Mutations in an antibody Fv against a bacterial zinc transporter

Target sequence, from a bacterial zinc transporter: MSEKSTIEKLQILLPHWVEHNNNHEAEFSKWAEAAGQAGEKSLAELLNKAVASMAATDAILKEALKLVGGPGKEHHHHHHHGHDHDHDHHHN

Starting Fv, with heavy (HC) and light (LC) chains each numbered sequentially: VH: EVQLVQSGAEVKKPGSSVKVSCKASGGSFRTSVISWVRQAPGQGLEWMGAIIPGLDMTNYAQKFQGRVTITADESTSTAYMELSSLRSEDTAVYYCARLDLRGGEITYWGQGTLVTVSS VL: NFMLTQPHSVSESPGKTVTISCTRSSGSISKIYIQWYQQRPGSAPTTVIYENSKRPSGVPDRFSGSIDSSSNSASLTISGLKTEDEADYYCQSLEISELYGVFGGGTKLTVL

Modelled complex:
């Protein structure tokens, strides 16, 4: 058993947090559309603002990942929401 | 497909203001960073400021603080840059540039808008 | 607050390889993301490299980007030079956390 430094832990956690955020963004977008279709314009706008805020947060977390030297020992290409990272290797 | 179409060329007098529009299509306007960049004749690219439309979040280069206002209208997917108190040194091509934070993070550029400031 | 410094001009013969540098004045180049833009005379810029080394679809693979921590610089490398590559090239960073962009001064590439 080895203890990881704070930096090594963040190299693992940051990509994970971005992936979780992408999942929430997709869900919020779906419900923003549903709220709009139901005539709830203010609710739809708040959900859409939440999506925009999380997209900006994801970009900031990516900047943080750069500061800690990139992702940890995991070298697999990640599938985020969309095709940001090139090759399709493993997901499921 | 991502496209940015800007308003047409303008000729302005010193002391006046100009408002340039940038209509975006394709991708997500709300989650984009829309930057405004200018290029004086024979000069390089100069960053002026940016907006994230979904957050109404803006920032401006110090050089333009107080003279530039960047806004966005989500209903028309259009960003605007207004530059006031124009001087001859503001003669330039003004570009909008769009980075969609959710769409692959490639920057796309508008065609440019020539603003000529002369008396 | 930092500057990105590029050579004013570079030149090379068709078929050869050229490298355009982009040096960060303060702070580490490895802590930011660099984009590269090509601008032909009379035209808007277009992206040839983003996130240090990625190519948009449609950009030939003879364009590549890299980072060198020891020289604190980013580089755009164009191999198999063609006369159509003659343009101005700009490096740029955009910091989302501050919503702030920095351009290099630009490099005129001449293909002789």
């Amino acid at each position: 058993m080895s203890e990881k430094s704070t930096i090594e832990k963040l190299q693992i956690l940051l990509p994970h947090w971005v992936e979780h955020n992408n999942n929430h963004e997709a869900e919020f977008s779906k419900w923003a559309e549903a709220a709009g279709q139901a005539g709830e314009k203010s609710l739809a706008e708040l959900l859409n603002k939440a999506v925009a805020s999380m997209a900006a947060t994801d970009a900031i977390l990516k900047e943080a990942l750069k500061l800690v030297g990139g992702p940890g020992k995991e070298h697999h290409h990640h599938h985020h929401h969309g095709h940001d990272h090139d090759h399709d290797h493993h997901h499921n | 497909e991502v496209q940015l179409v800007q308003s047409g060329a303008e000729v302005k007098k010193p002391g006046s203001s100009v408002k340039v529009s940038c209509k975006a299509s394709g991708g997500s306007f709300r989650t984009s960073v829309i930057s405004w960049v200018r290029q004086a004749p024979g000069q390089g690219l100069e960053w002026m400021g940016a907006i994230i439309p979904g957050l109404d979040m803006t920032n401006y280069a110090q050089k333009f603080q107080g003279r530039v206002t960047i806004t966005a209208d989500e209903s028309t997917s259009t960003a605007y840059m207004e530059l006031s108190s124009l001087r001859s040194e503001d003669t330039a091509v003004y570009y909008c540039a769009r980075l969609d934070l959710r769409g692959g993070e490639i920057t796309y550029w508008g065609q440019g808008t020539l603003v000529t400031v002369s008396s | 607050n930092f500057m990105l410094t590029q050579p004013h001009s570079v030149s090379e013969s068709p078929g050869k390889t050229v490298t355009i540098s982009c040096t960060r004045s303060s702070g580490s180049i490895s802590k930011i993301y660099i984009q590269w833009y090509q601008q032909r005379p009379g035209s808007a810029p277009t992206t040839v490299i983003y996130e240090n080394s990625k190519r948009p679809s449609g950009v030939p693979d003879r364009f590549s980007g890299s980072i060198d921590s020891s020289s604190n610089s980013a580089s755009l490398t164009i191999s198999g030079l063609k006369t159509e590559d003659e343009a101005d090239y700009y490096c740029q960073s955009l910091e989302i956390s501050e919503l702030y962009g920095v351009f290099g001064g630009g490099t005129k590439l001449t293909v002789l």

Nothing here rests on measurement, as every structure and every effect on binding was predicted.

HC T31V with HC G103I was predicted to be unfavorable for binding. In the starting design, which served as the reference, HC T31 lay against target A52 and A55, while HC G103 had no stable partner. The variant could not be placed reliably on the target, so neither mutation could be singled out, and both were dropped.

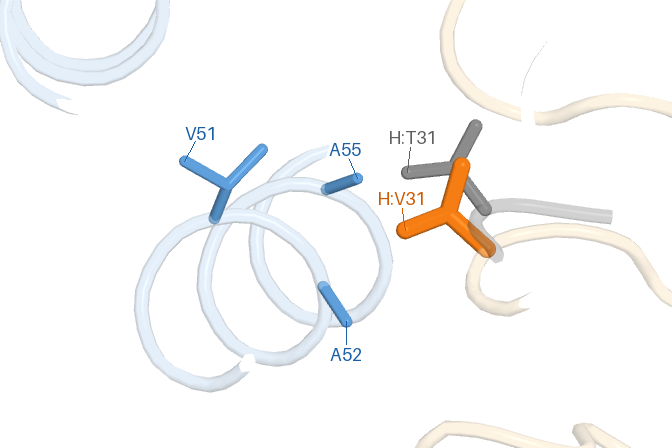
HC T31V beside target V51, A52 and A55, with the old side chain in gray, the new one in orange and target residues in blue. Each close-up shows one of several predicted models, with close polar atoms joined by dashes; some don't hold up in repeat predictions, and the text doesn't count them.

HC L101Y, compared with the reference, was predicted to reduce affinity. The leucine had rested on target A55 and A56, and the tyrosine variant had no dependable pose. Alanines offer a shallow nonpolar surface, which may have left too little room for a long aromatic side chain. Leucine stayed.

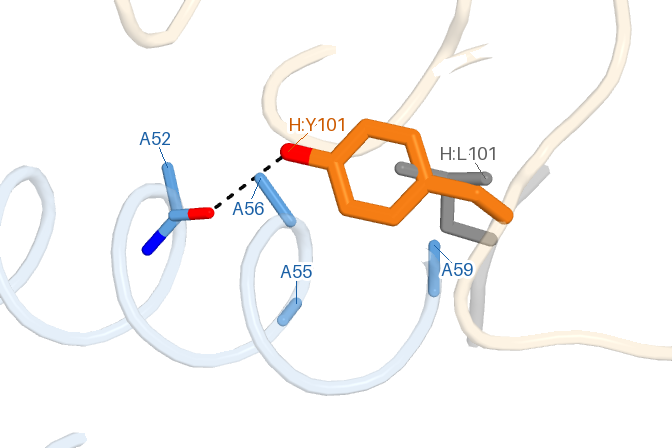
HC L101Y with target A52, A55, A56 and A59.

In this binder, LC I32Q reduced modelled binding and was set aside. The isoleucine had only grazed target K66, and the glutamine's position was uncertain, so the contacts did not explain the loss.

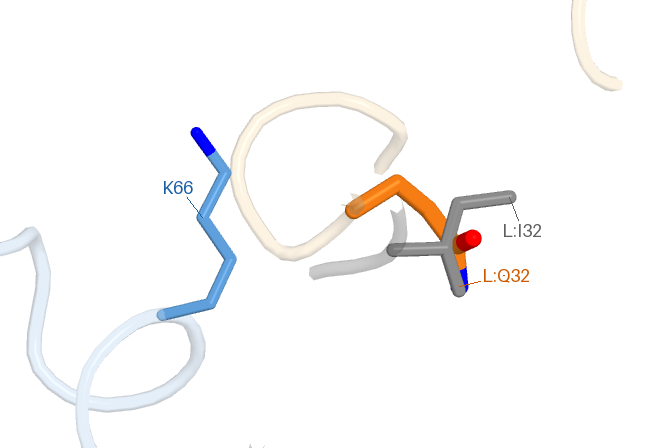
LC I32Q near target K66.

What HC I52M and LC I32W produced together was weaker predicted binding. Both isoleucines had been marginal to the interface, HC I52 near target A56 and LC I32 near target K66. They may have supported their own loops, but without a trustworthy model of the variant this remained a guess. Neither mutation was kept.

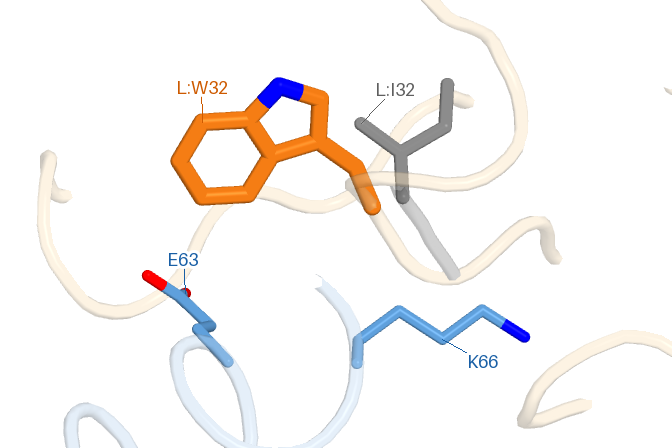
LC I32W, laid onto the earlier design's pose, with target E63 and K66.

When HC R102N and HC G104R were introduced, the computed complex was weaker. HC R102 had formed a salt bridge with target E25 and packed against it and target A55, whereas HC G104 made no consistent contact. Asparagine lacks the charge for that bridge, and the pose was too uncertain to show whether the new arginine could substitute. The pair was discarded, its individual effects unresolved.

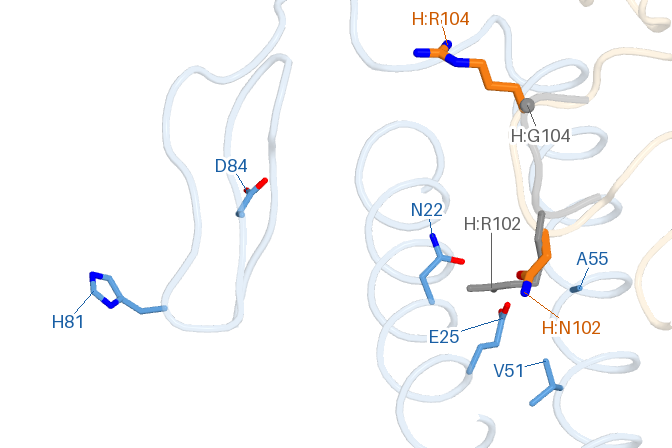
HC R102N and HC G104R with target residues including N22, E25, V51 and A55.

Against the target, the LC S97I variant was predicted to perform worse than the reference. The serine had touched target I60 and hydrogen-bonded to target E63 through both backbone and side chain. No clear binding mode emerged for the variant, but losing a hydroxyl beside a carboxylate was a plausible cost. Serine was retained.

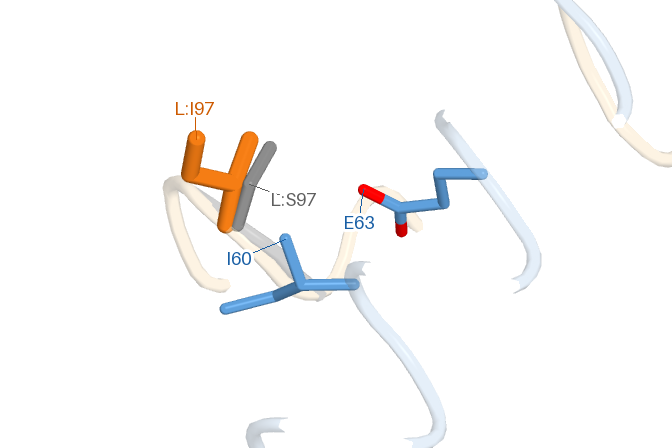
LC S97I with target I60 and E63.

For HC L55H, the predicted effect was unfavorable. This CDR-H2 leucine had covered target A52 and S53. The histidine could not be located with confidence, though its rigid, more polar ring probably suited that patch of small side chains less well. The reference stood.

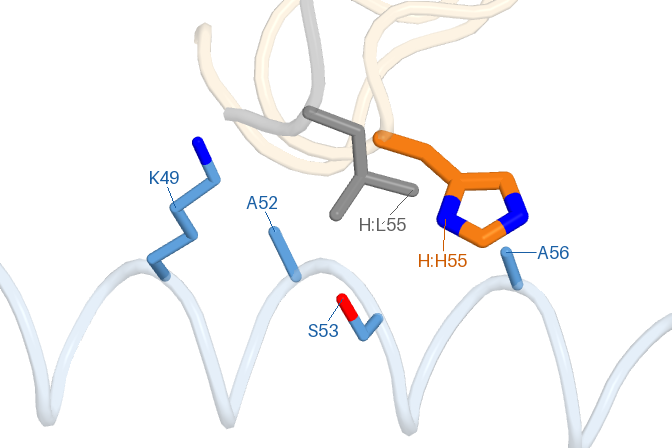
HC L55H with target K49, A52, S53 and A56.

HC R30S with LC I96W was expected to lower affinity relative to the reference. HC R30 had leaned on target N48, and LC I96 had packed against target A59 while its backbone hydrogen-bonded to target E63. Tryptophan might have crowded that arrangement, but the variant's pose was unreliable and either mutation could have been responsible. Both were rejected.

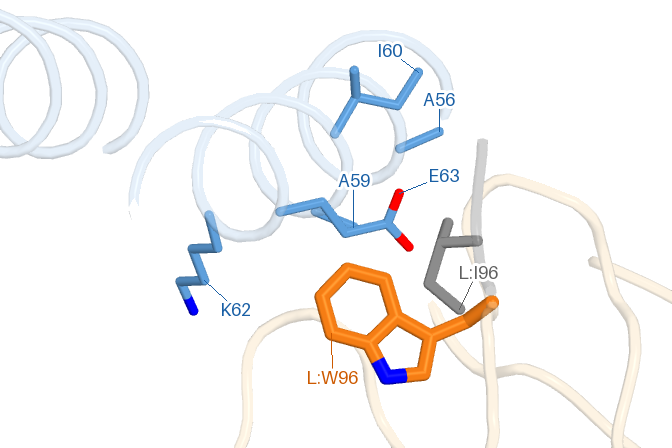
LC I96W with target A56, A59, I60, K62 and E63.

In this Fv, LC I32T reduced predicted binding and was not kept. The isoleucine's faint contact with target K66 gave way to an ill-defined complex. Threonine is branched like isoleucine but smaller and polar. Alongside the glutamine and the paired tryptophan variants, this suggested that CDR-L1 needed a medium-sized aliphatic residue here to hold its shape.

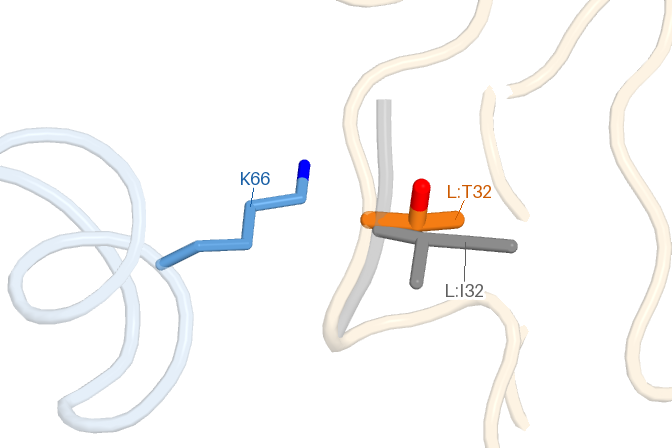
LC I32T near target K66.

What HC E105D and LC E95K produced was far tighter predicted binding, and this variant became the reference. The shorter HC D105 preserved the glutamate's salt bridge with target K62. LC E95 had placed a negative charge close to the likewise negative target E63, whereas LC K95 only brushed that residue. Relief of repulsion was therefore a reasonable explanation, although neither mutation was tested alone and the credit belonged to the pair.

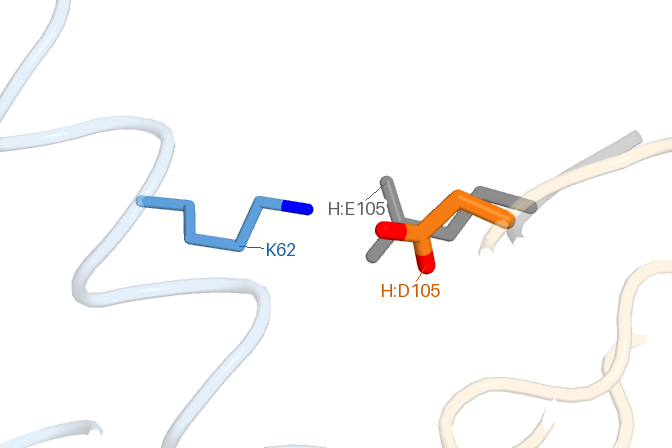
HC E105D with target K62.

When HC R30G was introduced, the modelled complex was tighter, and the mutation was carried forward. In the updated reference, the arginine had contacted target N48 and formed a salt bridge with target E45, while the glycine merely skimmed target A52. These contacts did not account for the gain. Exposed salt bridges often contribute little, and glycine may have let CDR-H1 settle more comfortably.

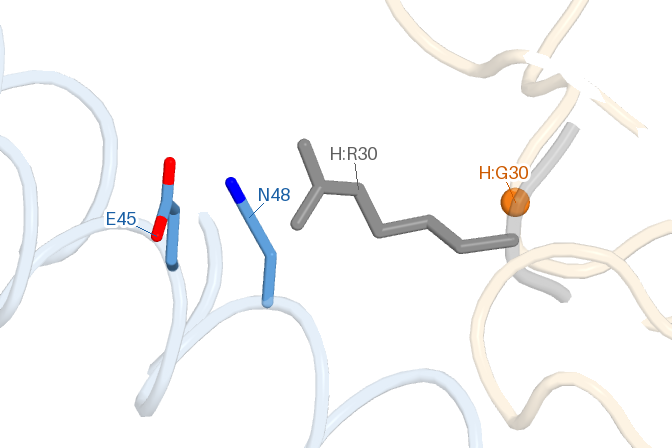
HC R30G with target E45 and N48.

The HC G54R variant performed worse than the reference in the predictions and was dropped. The glycine had scarcely reached target K49 and A52, whereas the arginine packed against both and against target N48. Elsewhere, HC T31 lost its packing with target V51 and A55, and HC R102 traded packing against target E25 for target V51. The added bulk apparently won local contacts by disturbing more useful ones.

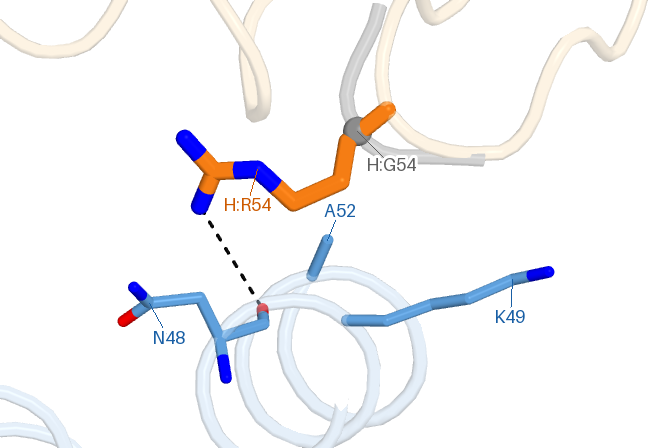
HC G54R with target N48, K49 and A52.

LC K31V had essentially no predicted effect on binding. Lysine and valine both lay against target L67, suggesting that nonpolar carbons sufficed there and the charge added little. The reference kept its lysine.

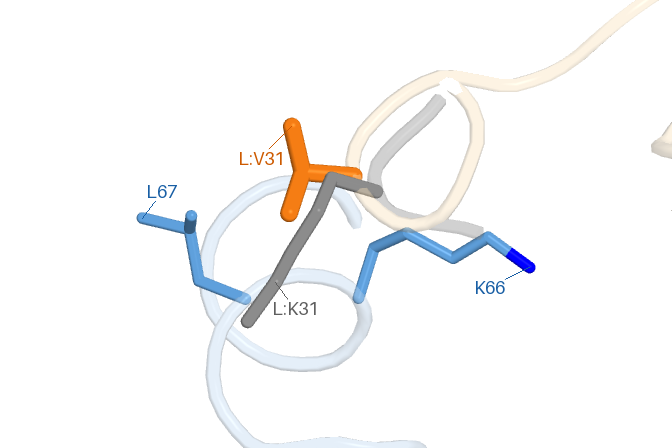
LC K31V with target K66 and L67.

LC S30A, compared with the reference, was predicted to leave affinity about the same. Serine and alanine each made only glancing contact with target K66, so the hydroxyl seemed dispensable. The mutation was not adopted.

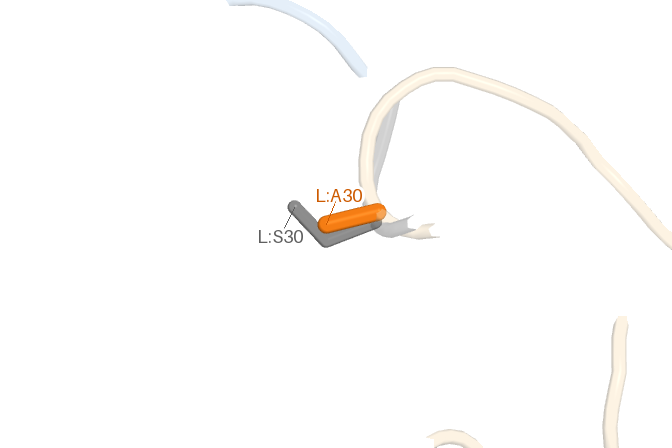
LC S30A, with no target residue close enough to be drawn.

In this binder, HC R102L reduced computed binding. Leucine still packed against target E25 and A55 but could not form the arginine's salt bridge with that glutamate. This pointed to the charge as the valuable feature, in agreement with the earlier variant containing HC R102N. Arginine stayed.

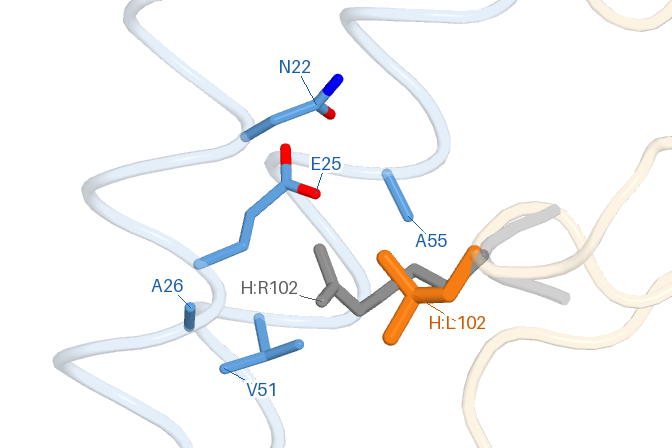
HC R102L with target N22, E25, A26, V51 and A55.

What LC N52D produced was tighter predicted binding, and it joined the reference. The CDR-L2 asparagine had hardly engaged target K66, but the aspartate formed a salt bridge with it, and the backbone of LC I32 gained a hydrogen bond to the same lysine. Adding a charge with almost no change in size probably held that flexible target side chain where both loops could reach it.

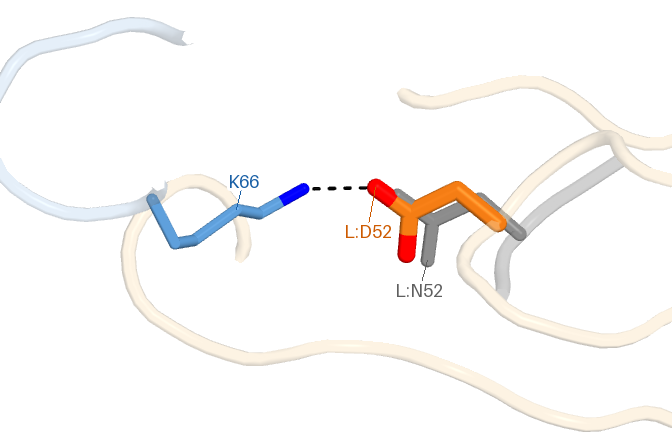
LC N52D with target K66.

The best design overall carried HC R30G, HC E105D, LC N52D and LC E95K. It was predicted to bind far better than the start, and its interface was modelled with confidence.

Its sequence was: VH: EVQLVQSGAEVKKPGSSVKVSCKASGGSFGTSVISWVRQAPGQGLEWMGAIIPGLDMTNYAQKFQGRVTITADESTSTAYMELSSLRSEDTAVYYCARLDLRGGDITYWGQGTLVTVSS VL: NFMLTQPHSVSESPGKTVTISCTRSSGSISKIYIQWYQQRPGSAPTTVIYEDSKRPSGVPDRFSGSIDSSSNSASLTISGLKTEDEADYYCQSLKISELYGVFGGGTKLTVL

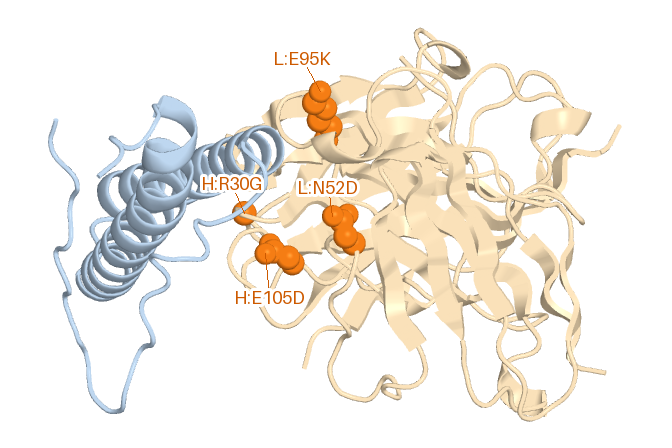
The whole final complex, with the target in pale blue, the binder in pale orange and side chains that differ from the start as orange spheres.

The predictions favored a binder that covered the target's alanine-rich helical surface with modest, largely nonpolar side chains. HC T31, HC L55 and HC L101 lay over target V51, A52, S53 and A55, and LC I96 met target A59. Nearby, a small hydroxyl side chain at LC S97 suited target E63. LC Y33, never varied, lay against target K62 and K66, and isoleucine was preferred at LC position 32.

Around this surface, the predictions favored complementary charges: arginine at HC 102 for target E25, an acid at HC 105 for target K62, and aspartate at LC 52 for target K66. Glycine was preferred to arginine at HC 30 and HC 54, while LC 30 and LC 31 tolerated the small nonpolar replacements tried. The models argued against aromatic rings in place of the interface leucines, against removing the charge of HC R102 and, on the evidence of a paired mutation, against an acid at LC 95 facing target E63.